Designing a minibinder against an SMI1/KNR4 family protein

The target is an SMI1/KNR4 family protein from Flavobacteriaceae.

Target sequence: MGNLPATEKEIAETEIRLGIKLPADYKEFLKIANGYPTYNDAVEPSFEKINQIEYLKNFDPDMIKIWSQKQTEDIGKELNKSIIVAGKQEEQWFLLIPPTDKNDKWKYWKFASWIPGEIEYKNLTEYFLDTINGIE

Starting binder sequence: GRFSRRARRLRRRLRRALERAEAAGEKVLAWETRRLLRALERGRVDPDIVEEAIEAMRERWPEEYERVFG

Structure prediction before any mutation:
């Protein structure tokens, strides 16, 4: 499973493929670990290799349709913009949501059936700290 | 054992809820319930977590929850 860091070239190729610049902290994470499987009964989703990330709408468009109903339409809008970066073969997902407006920031969502709907984080550091605290 | 009985009871509850959610057109609850049931059946989630997740559905979507789990 590619334990080697992602190269600048691999990251740039993915940004071209997706048509977007990825957030800096996620790119730094990829340079530490390109693909990050969880080894125990996963509390957290396994992160994908950089060449496997994709827009969620291409990965699971039916799920987005489900979440675009009246009472969850704001969630559905965010999911429709999102890139799945973890959990493609699991029950929990991690999503990066690009800003719509130059004043907006990237959103970092854990999207899991153990926690109905989304948990939003400010950045990857907050997410990883939360997972460490939750393990205990 | 007591935990085995609890897990069997939760699986039955989730299967009934999934049927009811599908019949009522509650697609979000069906999606959440299906994934939770799959995780429980695979032994990937503790029954305590399943009960917390069910309660979280009640808190977040109380009217839909009542139609599905009520």
């Amino acid at each position: 499973m590619g334990n080697l860091p992602a190269t600048e070239k691999e990251i740039a190729e993915t940004e071209i493929r997706l048509g977007i610049k990825l957030p800096a902290d996620y790119k730094e994470f990829l340079k530490i670990a390109n693909g990050y499987p969880t080894y125990n009964d996963a509390v957290e989703p396994s992160f994908e290799k950089i060449n496997q990330i994709e827009y969620l709408k291409n990965f699971d468009p039916d799920m987005i349709k489900i979440w675009s109903q009246k009472q969850t339409e704001d969630i559905g809008k965010e999911l429709n913009k999102s890139i799945i970066v973890a959990g493609k073969q699991e029950e929990q997902w991690f999503l990066l949501i690009p800003p719509t407006d130059k004043n907006d920031k990237w959103k970092y969502w854990k999207f899991a059936s153990w926690i109905p709907g989304e948990i939003e984080y400010k950045n990857l550091t907050e997410y990883f700290l939360d997972t460490i605290n939750g393990i205990e | 054992g007591r935990f085995s009985r609890r897990a069997r009871r939760l699986r039955r509850r989730l299967r009934r809820a999934l049927e009811r959610a599908e019949a009522a057109g509650e697609k979000v609850l069906a999606w959440e319930t299906r994934r939770l049931l799959r995780a429980l059946e695979r032994g990937r989630v503790d029954p305590d977590i399943v009960e917390e997740a069910i309660e979280a559905m009640r808190e977040r979507w109380p009217e839909e929850y009542e139609r599905v789990f009520g």

All structures and outcomes here come from computed predictions of the interface, not from measurements of binding.

Round 1 makes the replacement Trp31Phe in the binder's second helix, and predicted binding is reduced relative to the starting design. The tryptophan lies against a hydrophobic patch formed by the target's Met63, Ile66, Trp67, Trp93 and Phe111. With phenylalanine, the binder cannot be placed reliably on the target. The smaller ring probably covers too little of this broad patch, so being aromatic is not enough.

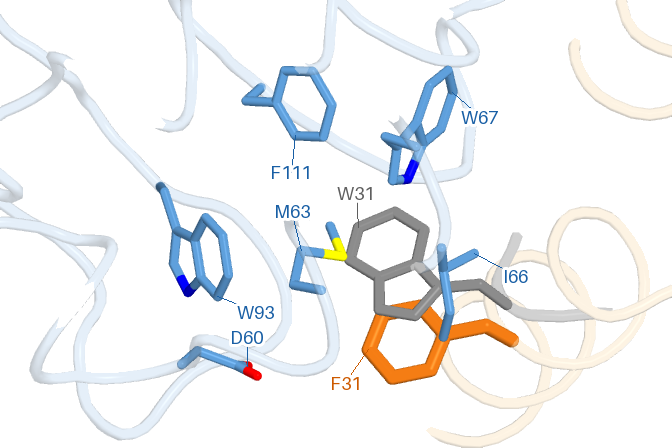
Trp31Phe near target Met63, Ile66, Trp67, Trp93 and Phe111, with the old side chain gray, the new one orange and target residues blue. The close-ups each come from a single predicted structure, whose polar contacts are dashed; the text goes by what most predictions agree on, which may be fewer bonds.

Round 2 tries Arg44Tyr in the loop after the binder's second helix, and it ranks lower than the starting design. Arg44 forms a salt bridge with the target's Glu91, whereas the tyrosine variant has no dependable modelled position. A likely reason is that a neutral ring cannot supply the positive charge that suits this acidic spot.

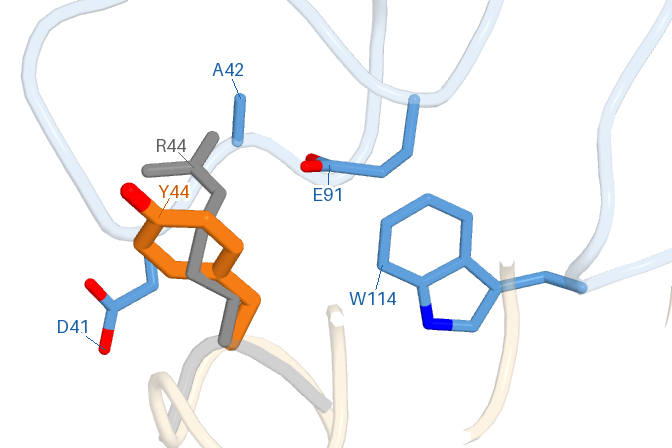
Arg44Tyr beside target Asp41, Ala42, Glu91 and Trp114.

In round 3, Arg35Lys/Ala53Met is predicted to be deleterious. The binder's Arg35, on the second helix, hydrogen-bonds to the backbone of target Glu91, while its Ala53, on the third, rests against target Trp114. The variant's docking is uncertain. Lysine may not reproduce arginine's hydrogen-bonding geometry, or methionine may crowd the tryptophan, but the two effects cannot be separated.

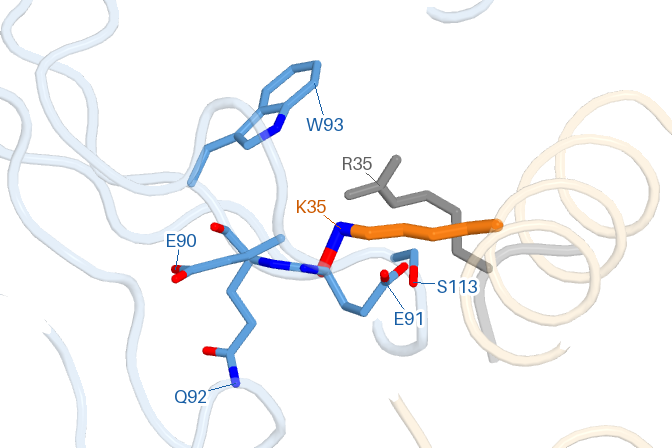
Arg35Lys with target Glu90, Glu91, Gln92 and Trp93.

Round 4 puts Arg35Tyr/Leu36Ile into the second helix, for a predicted loss. This removes the arginine that bonds to the target's Glu91 backbone and alters a binder leucine that has no consistent target contact at this stage. No trustworthy complex emerges. The missing arginine is a plausible cause, although isoleucine, which branches close to the backbone, could also sit less comfortably in the helix.

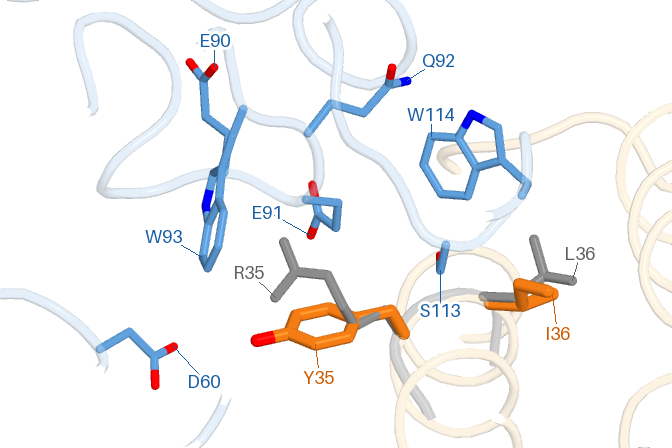
Arg35Tyr/Leu36Ile near target Glu91, Trp93, Ser113 and Trp114.

With Ala56Arg/Arg67Lys in round 5, predicted binding is improved, and this design becomes the current lead. On the binder's third helix, Ala56 simply touches target Pro116. Arginine keeps that contact and adds a hydrogen bond to the backbone of target Trp114. The binder's Glu32, Arg35 and Arg38 also gain packing against target Ser113, Trp93 and Glu91, respectively. Binder position 67, in the fourth helix, has no steady contact before or after, so Arg56 is the likelier contributor, though it is not introduced alone.

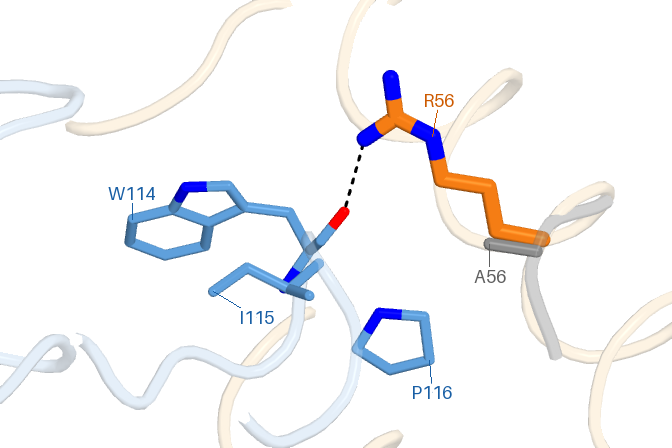
Ala56Arg alongside target Trp114, Ile115 and Pro116.

Round 6 applies Glu32Arg/Arg56Met to that lead, and the result ranks far lower. The binder's Glu32, on the second helix, lies against target Trp67, Ser113 and Pro116 and hydrogen-bonds to the Gly117 backbone. Arginine reverses its charge and adds length, while methionine at binder position 56 cannot donate the hydrogen bond to target Trp114. Either might explain why the variant finds no convincing binding mode.

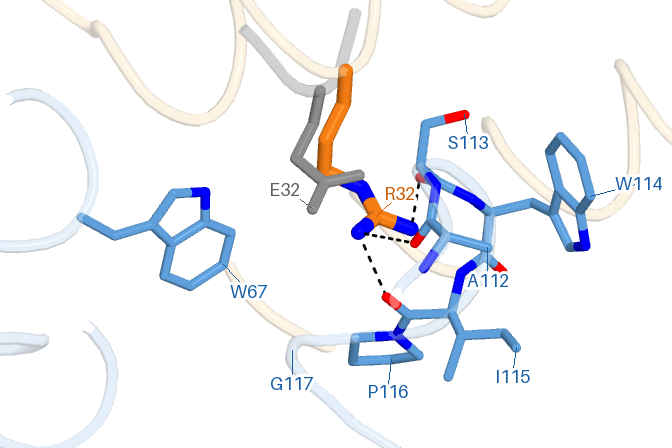
Glu32Arg among target Trp67, Ser113, Pro116 and Gly117.

Arg38Glu/Ala39Met, in round 7, brings a large predicted loss. In the lead, both of these second-helix residues touch target Glu91, and Arg38 also forms a salt bridge with it. The new contacts cannot be read with confidence. Placing a negative charge beside that glutamate should be unfavorable, and methionine may not fit where alanine does.

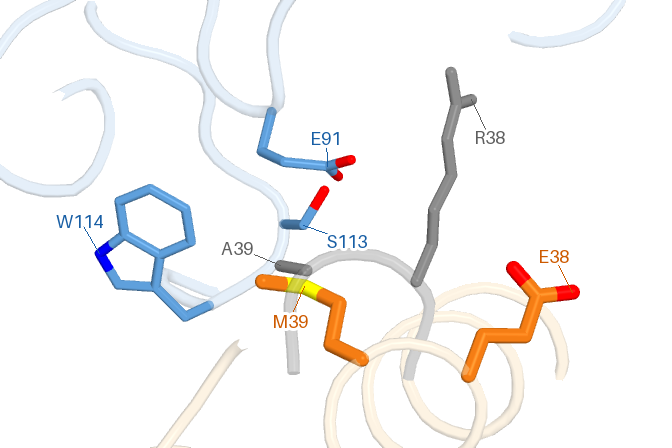
Arg38Glu/Ala39Met with target Glu91, Ser113 and Trp114.

Round 8 tests Met57Val in the third helix, and predicted binding is sharply reduced. The binder's methionine only grazes target Ser113 and Pro116, yet the valine variant has no well-defined placement. The contacts do not explain so large an effect. Valine's weaker preference for helices, or altered packing within the binder, may be involved.

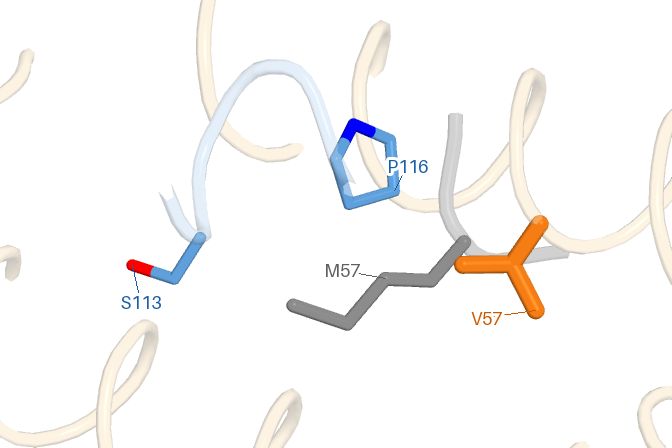
Met57Val near target Ser113 and Pro116.

Round 9 combines Trp31Ala/Arg44Glu, which is predicted to be strongly deleterious. Alanine strips away the ring that covers the target's hydrophobic patch around Trp67 and Phe111. The binder's Arg44 only brushes target Asp41, Ala42, Glu90 and Glu91 in this lead, but glutamate would bring like charges together there. The modelled complex is unreliable, and the earlier single replacements suggest that both positions are sensitive.

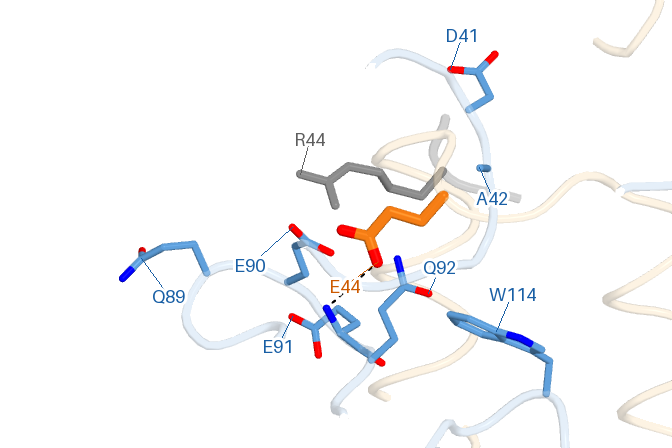
Arg44Glu near target Asp41, Ala42, Glu90 and Glu91.

Round 10 introduces Ala7Gly/Asp46Ser and gives a large predicted gain, so both replacements join the current lead. Binder position 7 is in the first helix and position 46 is in the loop before the third. Neither contacts the target consistently, before or after. The visible difference is at the binder's Glu32, which now hydrogen-bonds to target Ser113 through both its backbone and its side chain. A subtle shift in how the binder sits is possible, but direct contacts do not account for the gain or show which replacement matters.

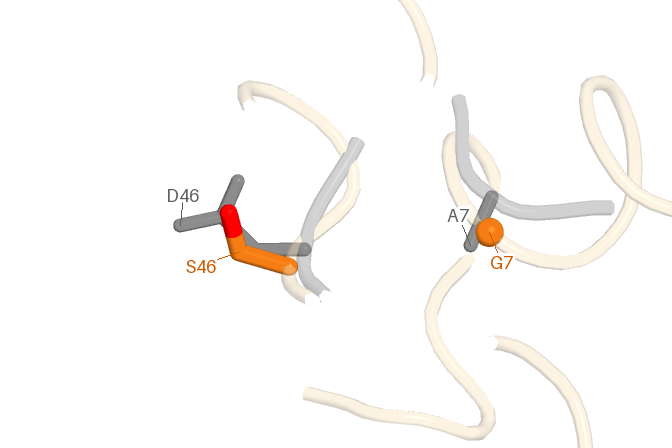
Ala7Gly/Asp46Ser on the binder, with no target residue close enough to be drawn.

In round 11, Arg44Lys/Trp61Arg ranks far below the new lead. Both sites are in binder loops. Arg44 now forms salt bridges with target Glu90 and Glu91, and Trp61 leans on target Trp67 and Pro116. The prediction does not settle on an arrangement for the variant. Since lysine preserves the charge, losing the aromatic packing is a tempting explanation, but arginine's shape at position 44 could matter too.

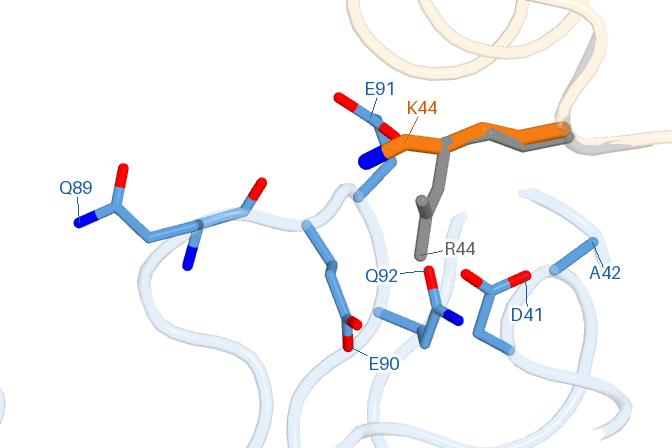
Arg44Lys with target Asp41, Ala42, Glu90 and Glu91.

Round 12 makes the single replacement Arg56Ile, and predicted binding is greatly reduced. The binder's arginine hydrogen-bonds to the backbone of target Trp114 and lies along Ile115, whereas isoleucine only touches target Pro116. Binder Glu32 also loses its packing and hydrogen bonds with target Ser113. New contacts from the binder's Arg35 to Ser113 and its Ala53 to Pro116 do not compensate. This suggests that position 56 benefits from a long hydrogen-bond donor more than from hydrophobic bulk.

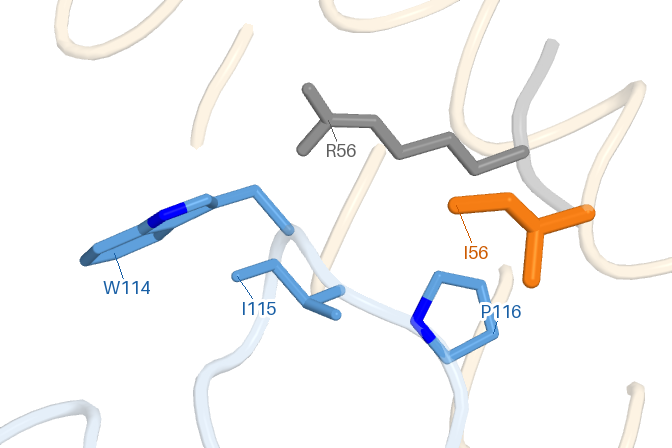
Arg56Ile beside target Trp114, Ile115 and Pro116.

Leu36His follows in round 13, with a large predicted loss. In the current lead, this second-helix leucine rests on target Trp114. Histidine trades that contact for a hydrogen bond to the backbone of target Ser113. Binder Trp31 picks up target Ala112, but binder Glu32 loses its hold on Ser113. The new polar bond apparently does not repay the packing and hydrogen bonds it displaces.

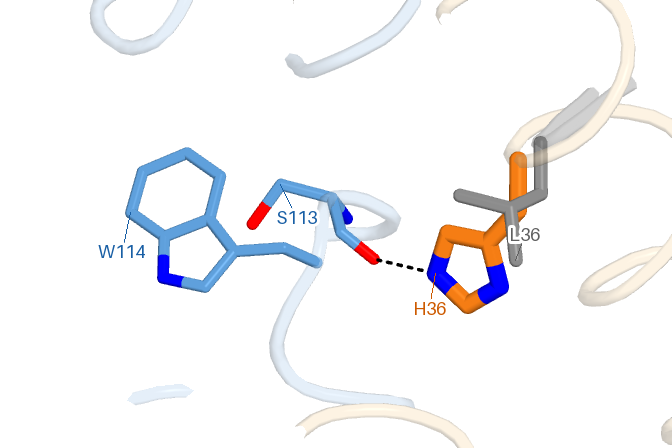
Leu36His next to target Ser113 and Trp114.

Round 14 tries Arg60Tyr on the third helix, which is predicted to be highly deleterious. The binder's arginine donates a hydrogen bond to the backbone of target Pro116 and pairs with the charge of target Glu118. Tyrosine cannot form that salt bridge and is unlikely to reach the backbone in the same way, which may be why the variant cannot be docked with confidence.

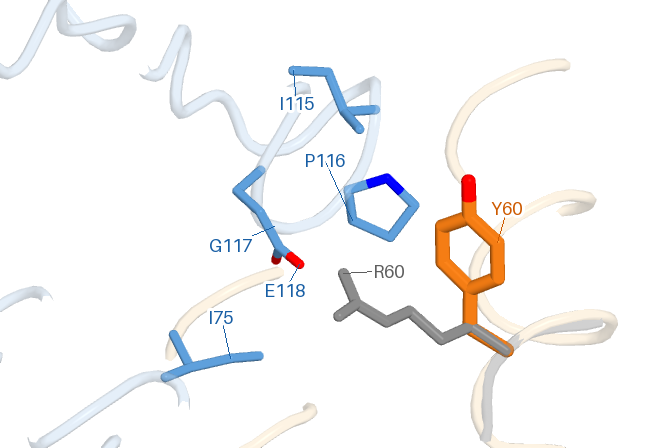
Arg60Tyr near target Ile75, Pro116, Gly117 and Glu118.

In round 15, Val28Ile/Ala53Ile ranks much lower. The binder's Val28, on the second helix, fits against target Ile66 and Trp67, and its Ala53 against target Trp114. Both replacements stay hydrophobic but add volume, and no credible complex results. One or both sites may already be snugly filled.

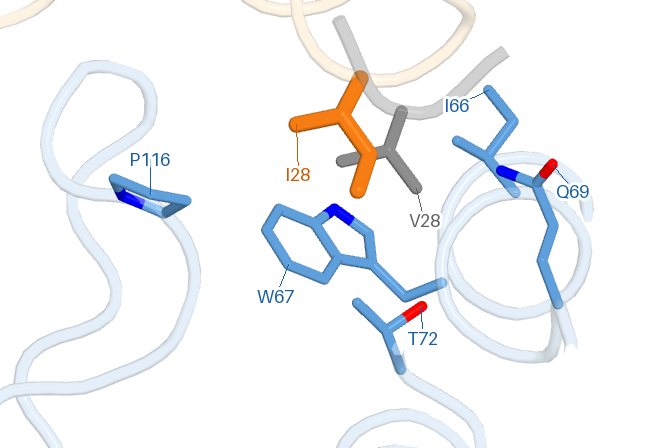
Val28Ile with target Ile66, Trp67, Thr72 and Pro116.

Round 16 tests Val28Ile/Ala39Gly, and predicted binding is again heavily reduced. Alongside the larger residue facing target Ile66 and Trp67, glycine removes the binder methyl group that touches target Glu91 and may loosen the helix. The binder's position becomes uncertain. Val28Ile is shared with the previous round, which makes it a suspect, but it is never tested alone.

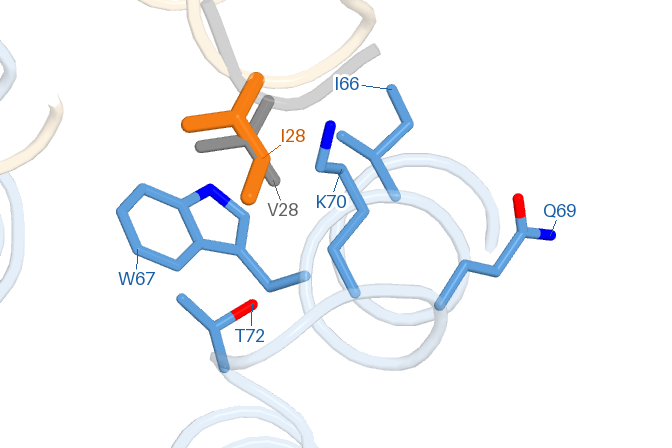
Val28Ile with target Ile66, Trp67, Gln69 and Lys70.

Round 17 brings Leu36Phe/Arg38Tyr to the second helix, and the predicted loss is large. In the lead, binder Leu36 contacts target Trp114 and binder Arg38 lies against target Glu91. The variant's model is too doubtful to assign contacts. Rigid rings may be hard to accommodate here, and tyrosine also removes a positive charge from beside the glutamate.

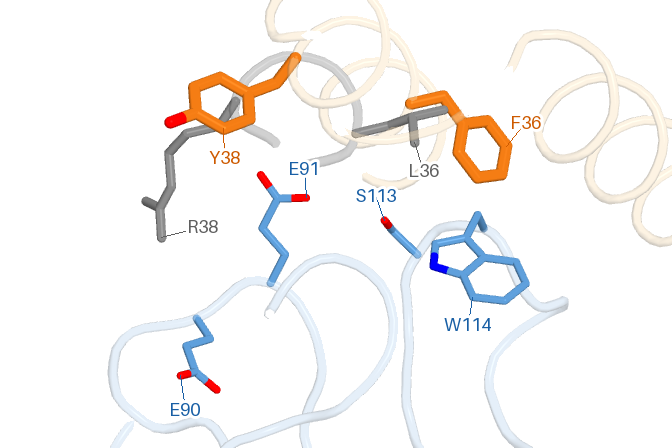
Leu36Phe/Arg38Tyr near target Glu90, Glu91, Ser113 and Trp114.

In round 18, Glu32Leu is predicted to be beneficial and is carried into the current lead. The binder's glutamate touches target Trp67 and Ser113 and hydrogen-bonds to Ser113 and the Gly117 backbone. Leucine gives up those bonds and nestles against target Trp67, Ser113 and Pro116. The backbone of binder Leu36 now bonds to Ser113, and binder Arg56 exchanges its packing on target Ile115 for a hydrogen bond to that residue's backbone. A site between tryptophan and proline probably suits leucine because burying a charge means stripping away its water, a cost that hydrogen bonds may only partly repay.

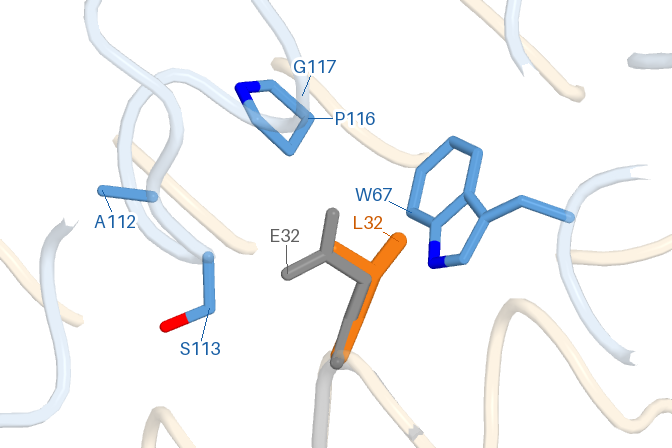
Glu32Leu among target Trp67, Ser113, Pro116 and Gly117.

Round 19 tries Ala39Ser/Arg42Tyr on the second helix. Predicted binding is essentially unchanged, and the lead stays as it is. Serine keeps alanine's contact with target Trp114 but not with Glu91, and tyrosine drops arginine's salt bridge to Glu91 without finding a steady partner. Binder Arg35 loses contacts with target Glu90 and Glu91, and binder Trp31 with target Trp93, while binder Leu36 gains packing on target Ser113. The contacts do not readily explain the neutral result, though it suggests that this particular salt bridge is dispensable.

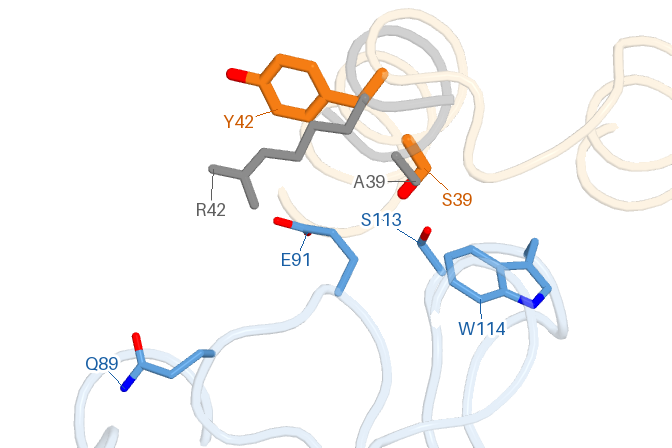
Ala39Ser/Arg42Tyr near target Gln89, Glu91, Ser113 and Trp114.

The best design overall is the one from round 18, carrying Ala7Gly/Glu32Leu/Asp46Ser/Ala56Arg/Arg67Lys. It ranks far higher than the starting design, and its interface is predicted with confidence.

Final binder sequence: GRFSRRGRRLRRRLRRALERAEAAGEKVLAWLTRRLLRALERGRVSPDIVEEAIERMRERWPEEYEKVFG

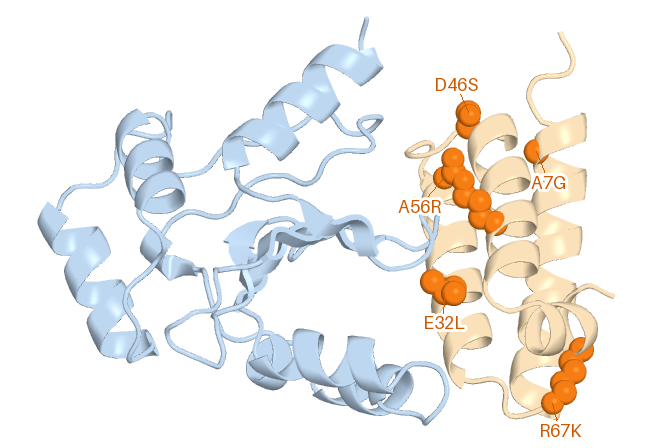
The whole final complex, with the target pale blue, the binder pale orange and the side chains that differ from the start as orange spheres.

For this target, the predictions favor a hydrophobic center presented by the binder's second helix. Position 31 prefers tryptophan to span the target's Met63, Ile66, Trp67, Trp93 and Phe111, and position 32 does better with leucine than with glutamate between target Trp67 and Pro116. The binder's Lys27, Val28 and Trp61 extend this surface, while its Leu36, Ala39, Val45, Ile49 and Ala53 surround target Trp114.

Around that center, the predictions favor arginines that reach backbone carbonyls and acidic side chains. Binder Arg56 and Arg60 hold the target stretch from Trp114 to Glu118, and binder Arg44 engages target Glu90 and the backbone of Asn40 and Ala42. Replacing any of these three alone gives a predicted loss. The case for binder Arg35 and Arg38, near target Glu91, rests on paired replacements, and binder Arg42 appears more tolerant. Gly7 and Ser46 in the binder are favored as a pair despite making no steady contact.

The predictions argue against a smaller ring at binder position 31, histidine at 36, tyrosine at 44 or 60, isoleucine at 56, and valine in place of the lightly contacting Met57. Less certainly, because the evidence comes from pairs, they also disfavor extra bulk at binder positions 28 and 53 and acidic side chains facing the target's Glu90 and Glu91.